# Mutating a nanobody against aminoglycoside phosphotransferase

The target is aminoglycoside phosphotransferase from Hyphomicrobiales.

Target sequence: MSAVIQNDHDLIDAIDSLMRRMHDLGLPTRSMQGFYDVGEWLLCFEGAWMMAKDDPAHPLRREPSYQAIERYFADELA

Starting nanobody, numbered sequentially along its chain: EVQLVESGGRLVRTGGSLRLSCAASGFTSDIKGMGWFRQAPGKEREVVAAIYTKSGRTTHASFVKGRFTISRDNAKNTVYLQMNSLKPEDTAVYYCAATRTFALLDPEKYNYWGQGTQVTVSS

Structure prediction before any mutation:
Amino acid sequence: MSAVIQNDHDLIDAIDSLMRRMHDLGLPTRSMQGFYDVGEWLLCFEGAWMMAKDDPAHPLRREPSYQAIERYFADELA
Amino acid sequence: EVQLVESGGRLVRTGGSLRLSCAASGFTSDIKGMGWFRQAPGKEREVVAAIYTKSGRTTHASFVKGRFTISRDNAKNTVYLQMNSLKPEDTAVYYCAATRTFALLDPEKYNYWGQGTQVTVSS
Repeated sequence: MSAVIQNDHDLIDAIDSLMRRMHDLGLPTRSMQGFYDVGEWLLCFEGAWMMAKDDPAHPLRREPSYQAIERYFADELA
Repeated sequence: EVQLVESGGRLVRTGGSLRLSCAASGFTSDIKGMGWFRQAPGKEREVVAAIYTKSGRTTHASFVKGRFTISRDNAKNTVYLQMNSLKPEDTAVYYCAATRTFALLDPEKYNYWGQGTQVTVSS
């Protein structure tokens, strides 16, 4: 898995990995799927980000895909 | 107040190229994105390309397939749409728009719109 997102393919792959991992963890992805389906990648990621951003111990924060996407959109999320 | 003025639309032949410009003024830090949209007669307005104002990251509609590129000049607050390999189906009024949201692909989330510039691609 790439640690650096360089293009839309990398971004979509990272989002796919994140959503698969969220399913494995029993976390809801229904709101994210709607944005995914229309290609709003930042809005899709915000579904996961809102769960984890204020909880330093949240398991998503240790996920490489979460970390890569958060870095990619760091300017927007700041 | 945010004001957007498009320019550069004209008649071009199939296969030709054209660069549209959007001069923006009155920008505030709450503007999160800018986009180019187009509307052909009898059709709904559709996103062509968009850009986040802070990071400069871009997205393009799939129908452009690498033919169109959005870019910006931070020094002038100017956003461009470079259009290559133009086809008759690209004929439309092209609009520049700005949003206070991260919803770059949804025209209903755009708060400010330019007047539009006509692009006509002849056979």

All structures and binding effects here are computed, and none has been measured.

## Step 1: Y52T

What happens when the nanobody's CDR2 tyrosine 52 becomes threonine?

Prediction: The modelled interaction gets much weaker. Y52 rests against target L42, F73 and E76, whereas the threonine variant cannot be placed reliably. A short side chain probably cannot cover the surface that the ring does.

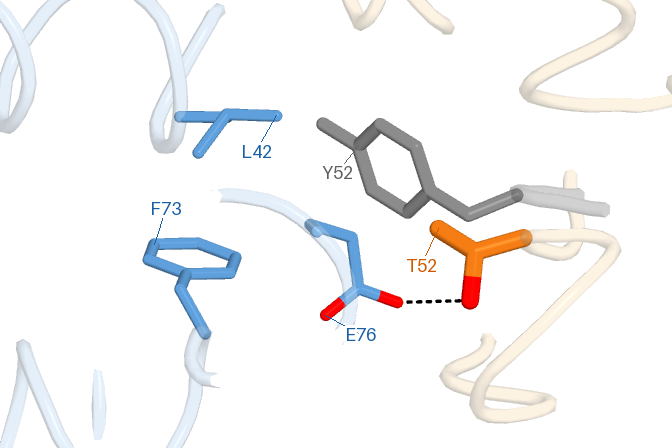
Y52T, with the old side chain in gray, the new in orange, and target L42, F73 and E76 in blue. Only one of the repeated predictions is pictured each time, with dashes for its possible hydrogen bonds; the text counts only contacts that most of the models share.

## Step 2: S55L/T58N/A103W

How do leucine and asparagine in CDR2 fare alongside tryptophan in CDR3?

Prediction: The calculation strongly disfavors them. No dependable complex emerges. S55 hydrogen-bonds to target E76, while T58 only grazes target D8, and A103 target E40 and L43. Losing the serine hydroxyl or adding a bulky ring could be responsible.

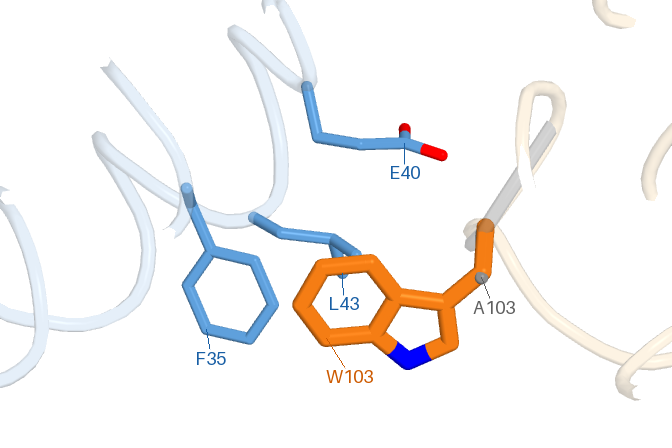
A103W overlaid on the earlier complex, near target F35, E40 and L43.

## Step 3: R57H

What does histidine do in place of arginine 57 in CDR2?

Prediction: R57H is predicted to be advantageous and enters the running best. Both side chains lie against target Y72 and hydrogen-bond to its backbone, so the contacts do not explain the gain.

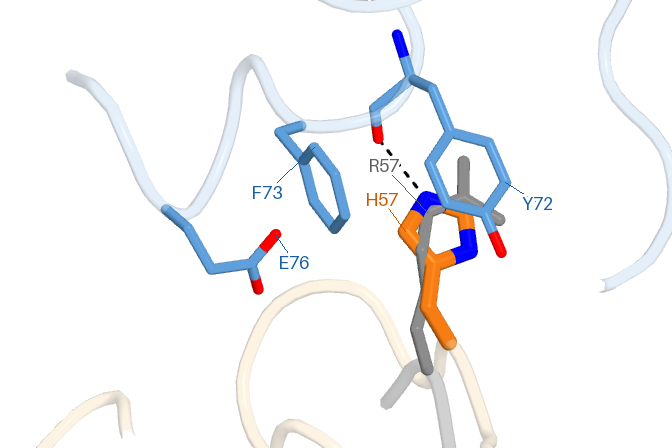
R57H beside target Y72, F73 and E76.

## Step 4: F102R

What if phenylalanine 102 in CDR3 becomes a positively charged arginine?

Prediction: Modelled binding is about the same, so F102 stays. Arginine keeps the contact with target L42, forms a salt bridge with target E46, and hydrogen-bonds to the backbone of target E76 instead of leaning on that residue. Nanobody Y52 meanwhile loses touch with target F73, so gains and losses may cancel.

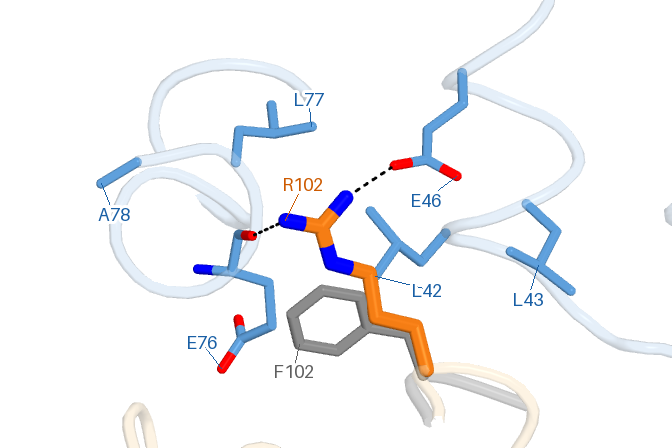
F102R among target L42, E46 and E76.

## Step 5: H57F/D106N

What follows from phenylalanine at 57 and a neutral amide at CDR3 position 106?

Prediction: Computed binding is far weaker. The variant's placement is uncertain. Phenylalanine lacks the ring nitrogens that let H57 hydrogen-bond to the backbone of target Y72, a plausible cost. D106 only brushes target E40, but its mutation may contribute too.

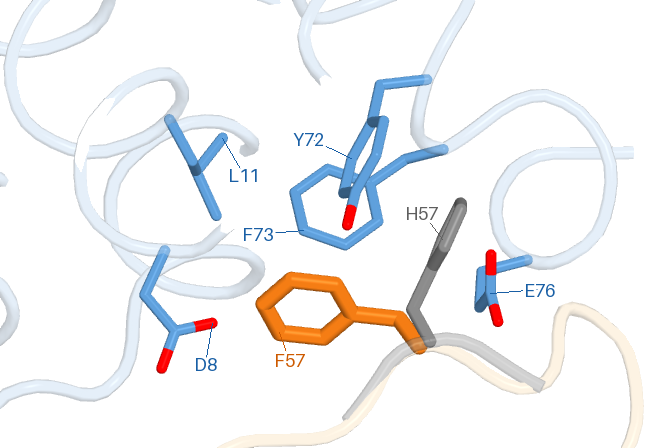
H57F near target D8, Y72 and F73.

## Step 6: K54R/H57Y/F102Y

How does the nanobody respond to arginine at CDR2 position 54 and tyrosines at 57 and 102?

Prediction: The trio is predicted to be very damaging. In the running best, K54 meets target D75, H57 meets target Y72, and F102 meets target L42 and E76. The variant has no trustworthy arrangement to compare, and no single mutation can be blamed.

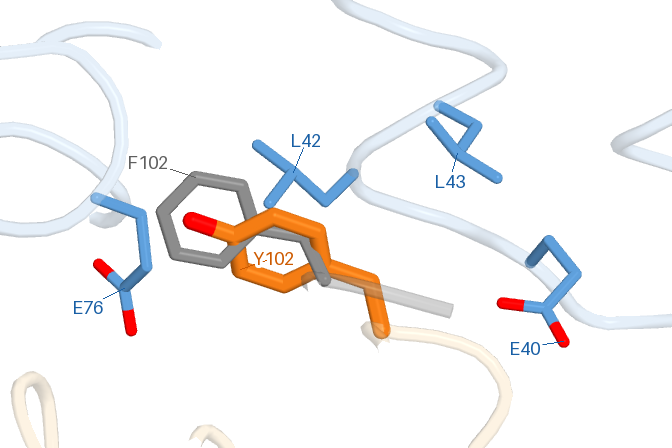
F102Y with target E40, L42, L43 and E76.

## Step 7: S55N

What comes of exchanging serine 55 for asparagine, another polar residue?

Prediction: S55N is heavily disfavored by the calculation. Serine sits against target D75 and hydrogen-bonds to target E76 through both backbone and side chain. With asparagine, no clear binding mode appears. The site seems to need a small hydroxyl, which would also fit the S55L result in step 2.

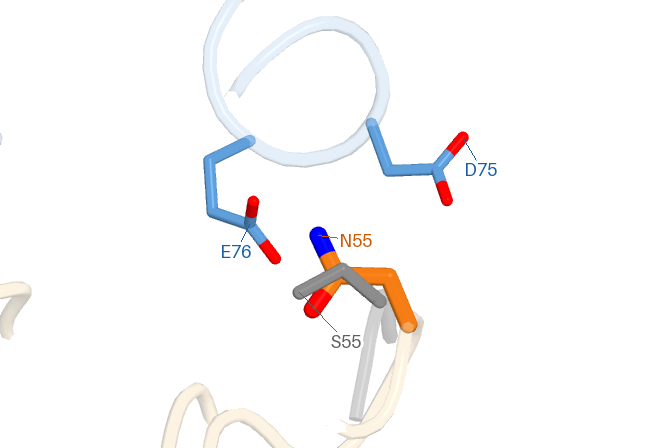
S55N superimposed on the earlier complex, beside target D75 and E76.

## Step 8: K54R/H57R

What is the effect of arginines at both 54 and 57?

Prediction: The modelled interaction gets weaker. R54 touches target D75 as lysine does, and R57 retains the packing and hydrogen bond with target Y72. The contacts offer no explanation, although undoing step 3 probably accounts for some of the loss.

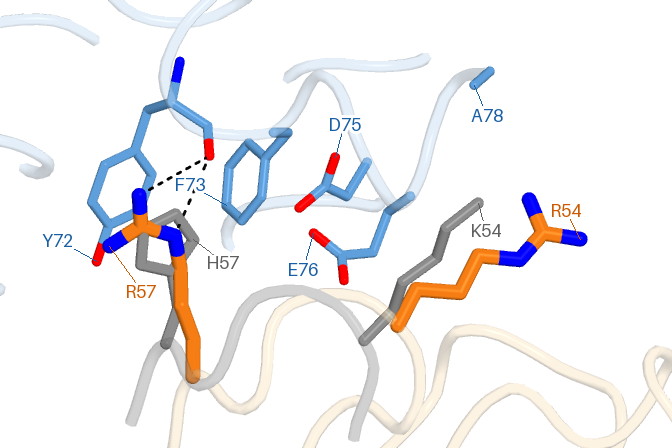
K54R/H57R alongside target Y72, F73, D75 and E76.

## Step 9: A103R

What if the small alanine 103 in CDR3 grows into arginine?

Prediction: A103R is predicted to be damaging. Alanine scarcely reaches target E40 and L43, while arginine presses against target F35 and L43. Placing a charge beside these hydrophobic residues may cost more than the added contact returns.

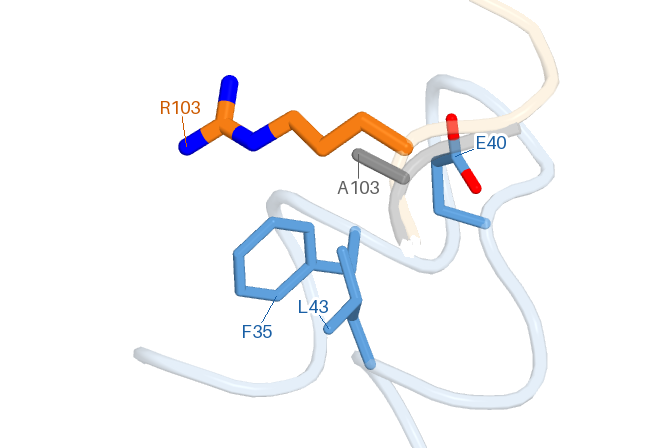
A103R next to target F35, E40 and L43.

## Step 10: Y52K

How does lysine compare with tyrosine at 52?

Prediction: Expected binding is much weaker. The tyrosine's fit against target L42, F73 and E76 gives way to a poorly defined complex. Lysine could in principle pair with the glutamate, but like threonine it lacks the flat ring that seems to suit this patch.

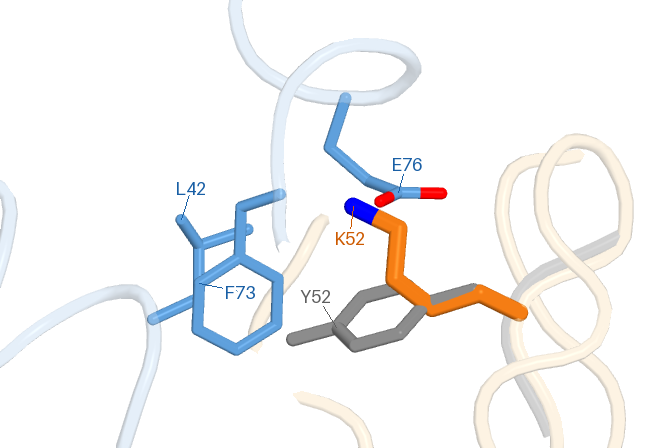
Y52K laid over the earlier complex, with target L42, F73 and E76.

## Step 11: K54Y/T58E/L104Y

What do tyrosines at 54 and CDR3 position 104 do together with glutamate at 58?

Prediction: The calculation sharply disfavors the set. It finds no reliable arrangement to replace one where K54 touches target D75 and the L104 backbone bonds to target E40. Removing a positive charge and adding a negative one near target D8 may suit this acidic surface poorly, though the new rings could also interfere.

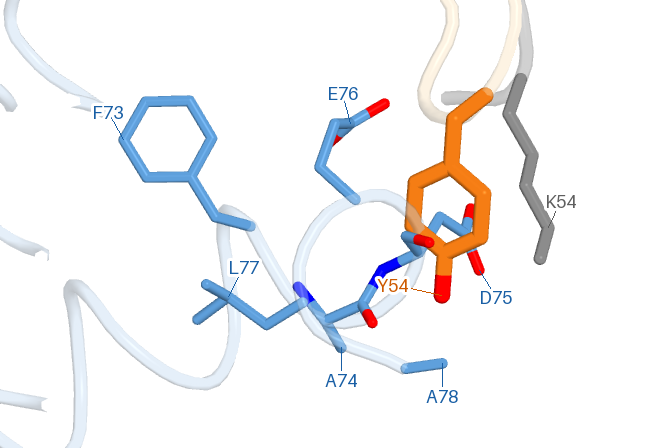
K54Y overlaid on the earlier complex, near target A74, D75 and E76.

## Step 12: T58S/F102Y

What happens when position 58 loses a methyl group and 102 gains a hydroxyl?

Prediction: The pair is predicted to be tolerated, with no clear change, and is not carried forward. S58 skims target D8 as threonine does. Y102 still lies against target L42 and E76 and adds a hydrogen bond to the latter's backbone. This suggests that F102Y alone does not explain step 6.

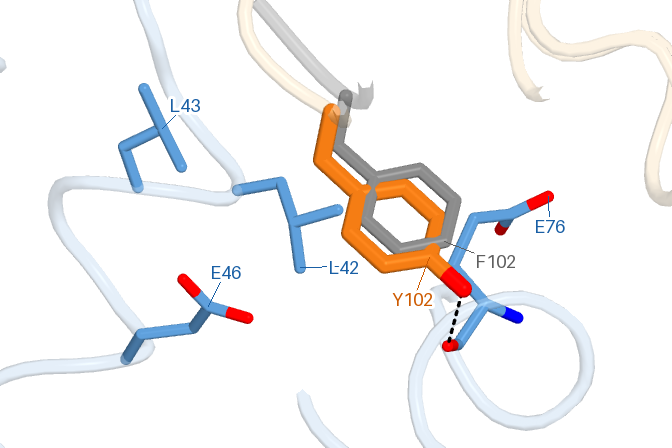
F102Y amid target L42, L43, E46 and E76.

## Step 13: F102K/L105K

How do two lysines fare in place of hydrophobic CDR3 residues?

Prediction: The modelled interaction gets stronger, and both join the running best. K102 keeps contact with target L42 and trades packing against target E76 for a salt bridge with target E46. K105 preserves leucine's contacts with target G39 and E40 and adds a hydrogen bond to that glycine's backbone. Positive charge plausibly suits this acidic region, but neither mutation is tested alone.

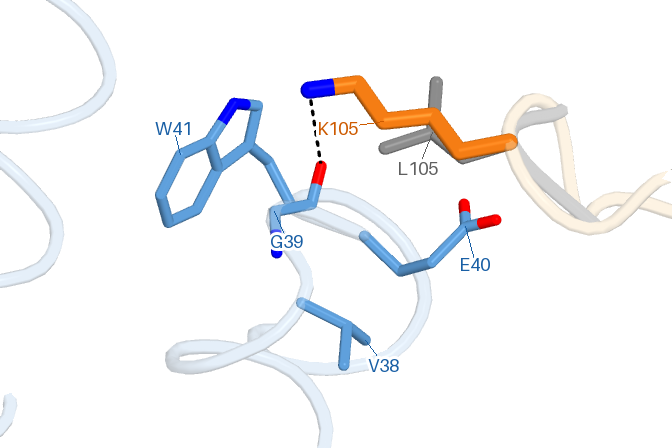
L105K beside target V38, G39, E40 and W41.

## Step 14: Y52D/K54H/L104F

What results from aspartate at 52, histidine at 54 and phenylalanine at 104?

Prediction: Computed binding becomes far weaker. The nanobody cannot be positioned with confidence. Y52D removes the ring from target L42 and F73 and puts an acid near target E76, probably harmful in itself. The other mutations, beside target D75 and E40, may add to the loss.

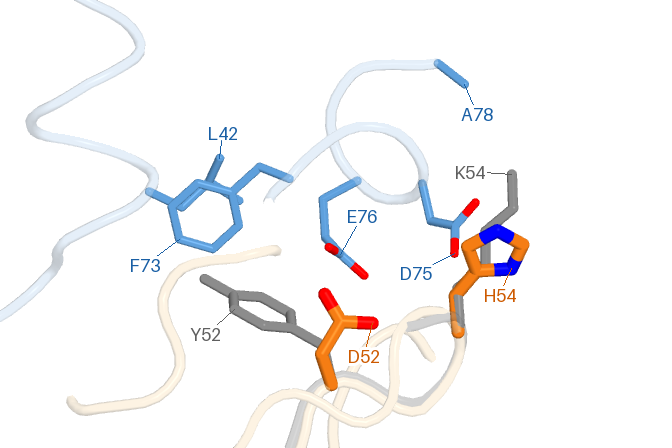
Y52D/K54H superimposed on the earlier complex, with target L42, F73, D75 and E76.

## Step 15: I31T/T58V/K105V

What about threonine at CDR1 position 31, with valines at 58 and 105?

Prediction: The combination is favored by the calculation and becomes the running best. V105 gives up lysine's contacts with target G39 and nestles against target V38, keeping the packing and backbone hydrogen bond with target E40. V58 lightly touches target Y72 as well as D8, and position 31 makes no lasting contact before or after.

Elsewhere, nanobody T59 and framework H60 gain hydrogen bonds to target W41 and D8, respectively. The benefit may therefore be partly indirect, and it cannot be assigned to one mutation.

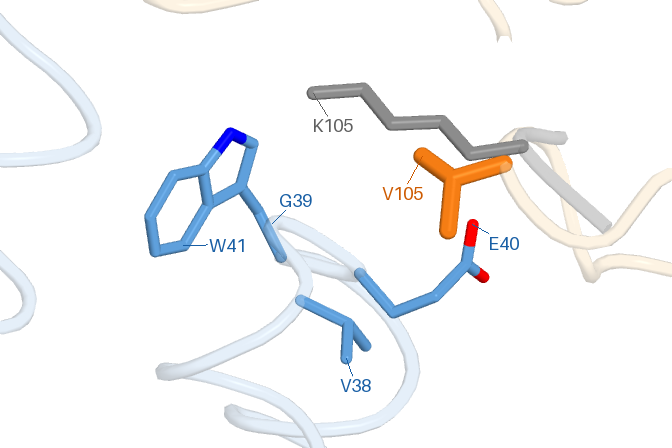
K105V with target V38, G39, E40 and W41.

## Step 16: Y52W/S55E/L104Q

How does the design respond to tryptophan at 52, glutamate at 55 and glutamine at 104?

Prediction: These mutations are predicted to be severely damaging. No convincing complex results. Glutamate replaces the hydroxyl that bonds to target E76 and may be repelled by target D75 and E76, while tryptophan may be too large beside target L42 and F73. L104 bonds to target E40 through its backbone, so glutamine's role is unclear.

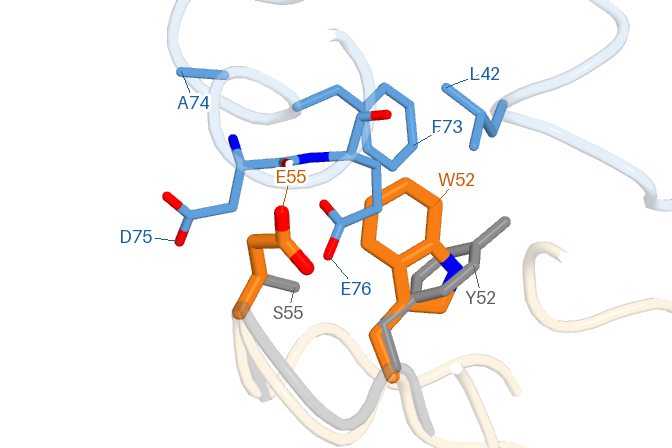
Y52W/S55E laid over the earlier complex, near target L42, F73, D75 and E76.

## Step 17: Y52K

What does lysine at 52 do in the current running best?

Prediction: Once again, the modelled interaction gets much weaker. Without the tyrosine against target L42, F73 and E76, the binding geometry is unresolved. The mutations adopted since step 10 apparently cannot compensate.

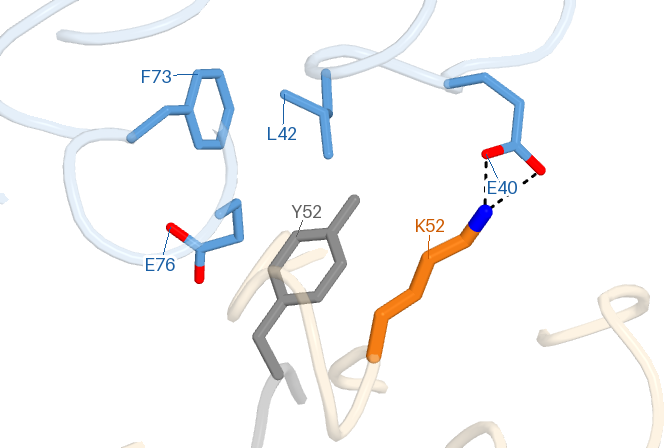
Y52K among target E40, L42, F73 and E76.

## The final design: I31T/R57H/T58V/F102K/L105V

The best design overall comes from step 15. Its predicted binding is far stronger than the starting nanobody's, and its interface is modelled with confidence.

Final sequence: EVQLVESGGRLVRTGGSLRLSCAASGFTSDTKGMGWFRQAPGKEREVVAAIYTKSGHVTHASFVKGRFTISRDNAKNTVYLQMNSLKPEDTAVYYCAATRTKALVDPEKYNYWGQGTQVTVSS

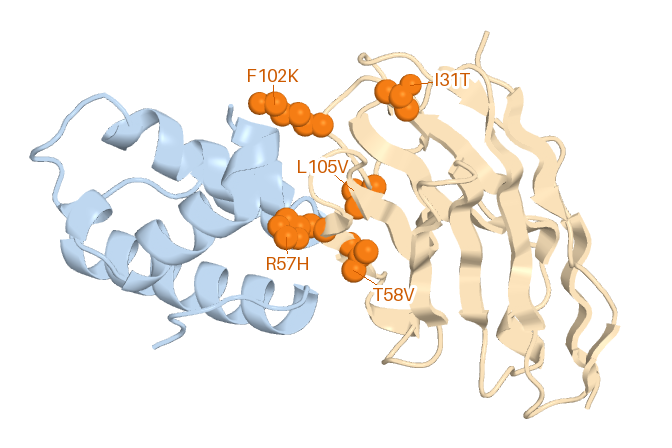
The whole final complex, with the target in pale blue, the nanobody in pale orange and side chains that differ from the start as orange spheres.

## What this target wants from a binder

In CDR2, the predictions favor tyrosine at 52 against target L42, F73 and E76, a small serine at 55 bonding to target E76, and histidine at 57 against target Y72. Nanobody K54 rests on target D75, while T59 and H60 add hydrogen bonds to target W41 and D8.

In CDR3, they favor a side chain at 102 that can cover target L42, and the lysine retained there also pairs with target E46. The backbones of 104 and 105 hold target E40, with valine at 105 reaching target V38. Both the lysine and the valine are favored as parts of combinations.

The calculations argue against replacing Y52, enlarging S55 or putting bulky residues at 103. Phenylalanine or tyrosine at 57 and substitutions at 54 or 104 also warrant caution, though they appear only alongside other mutations. Although the target surface is acidic, adding positive charge does not reliably strengthen predicted binding: its position matters.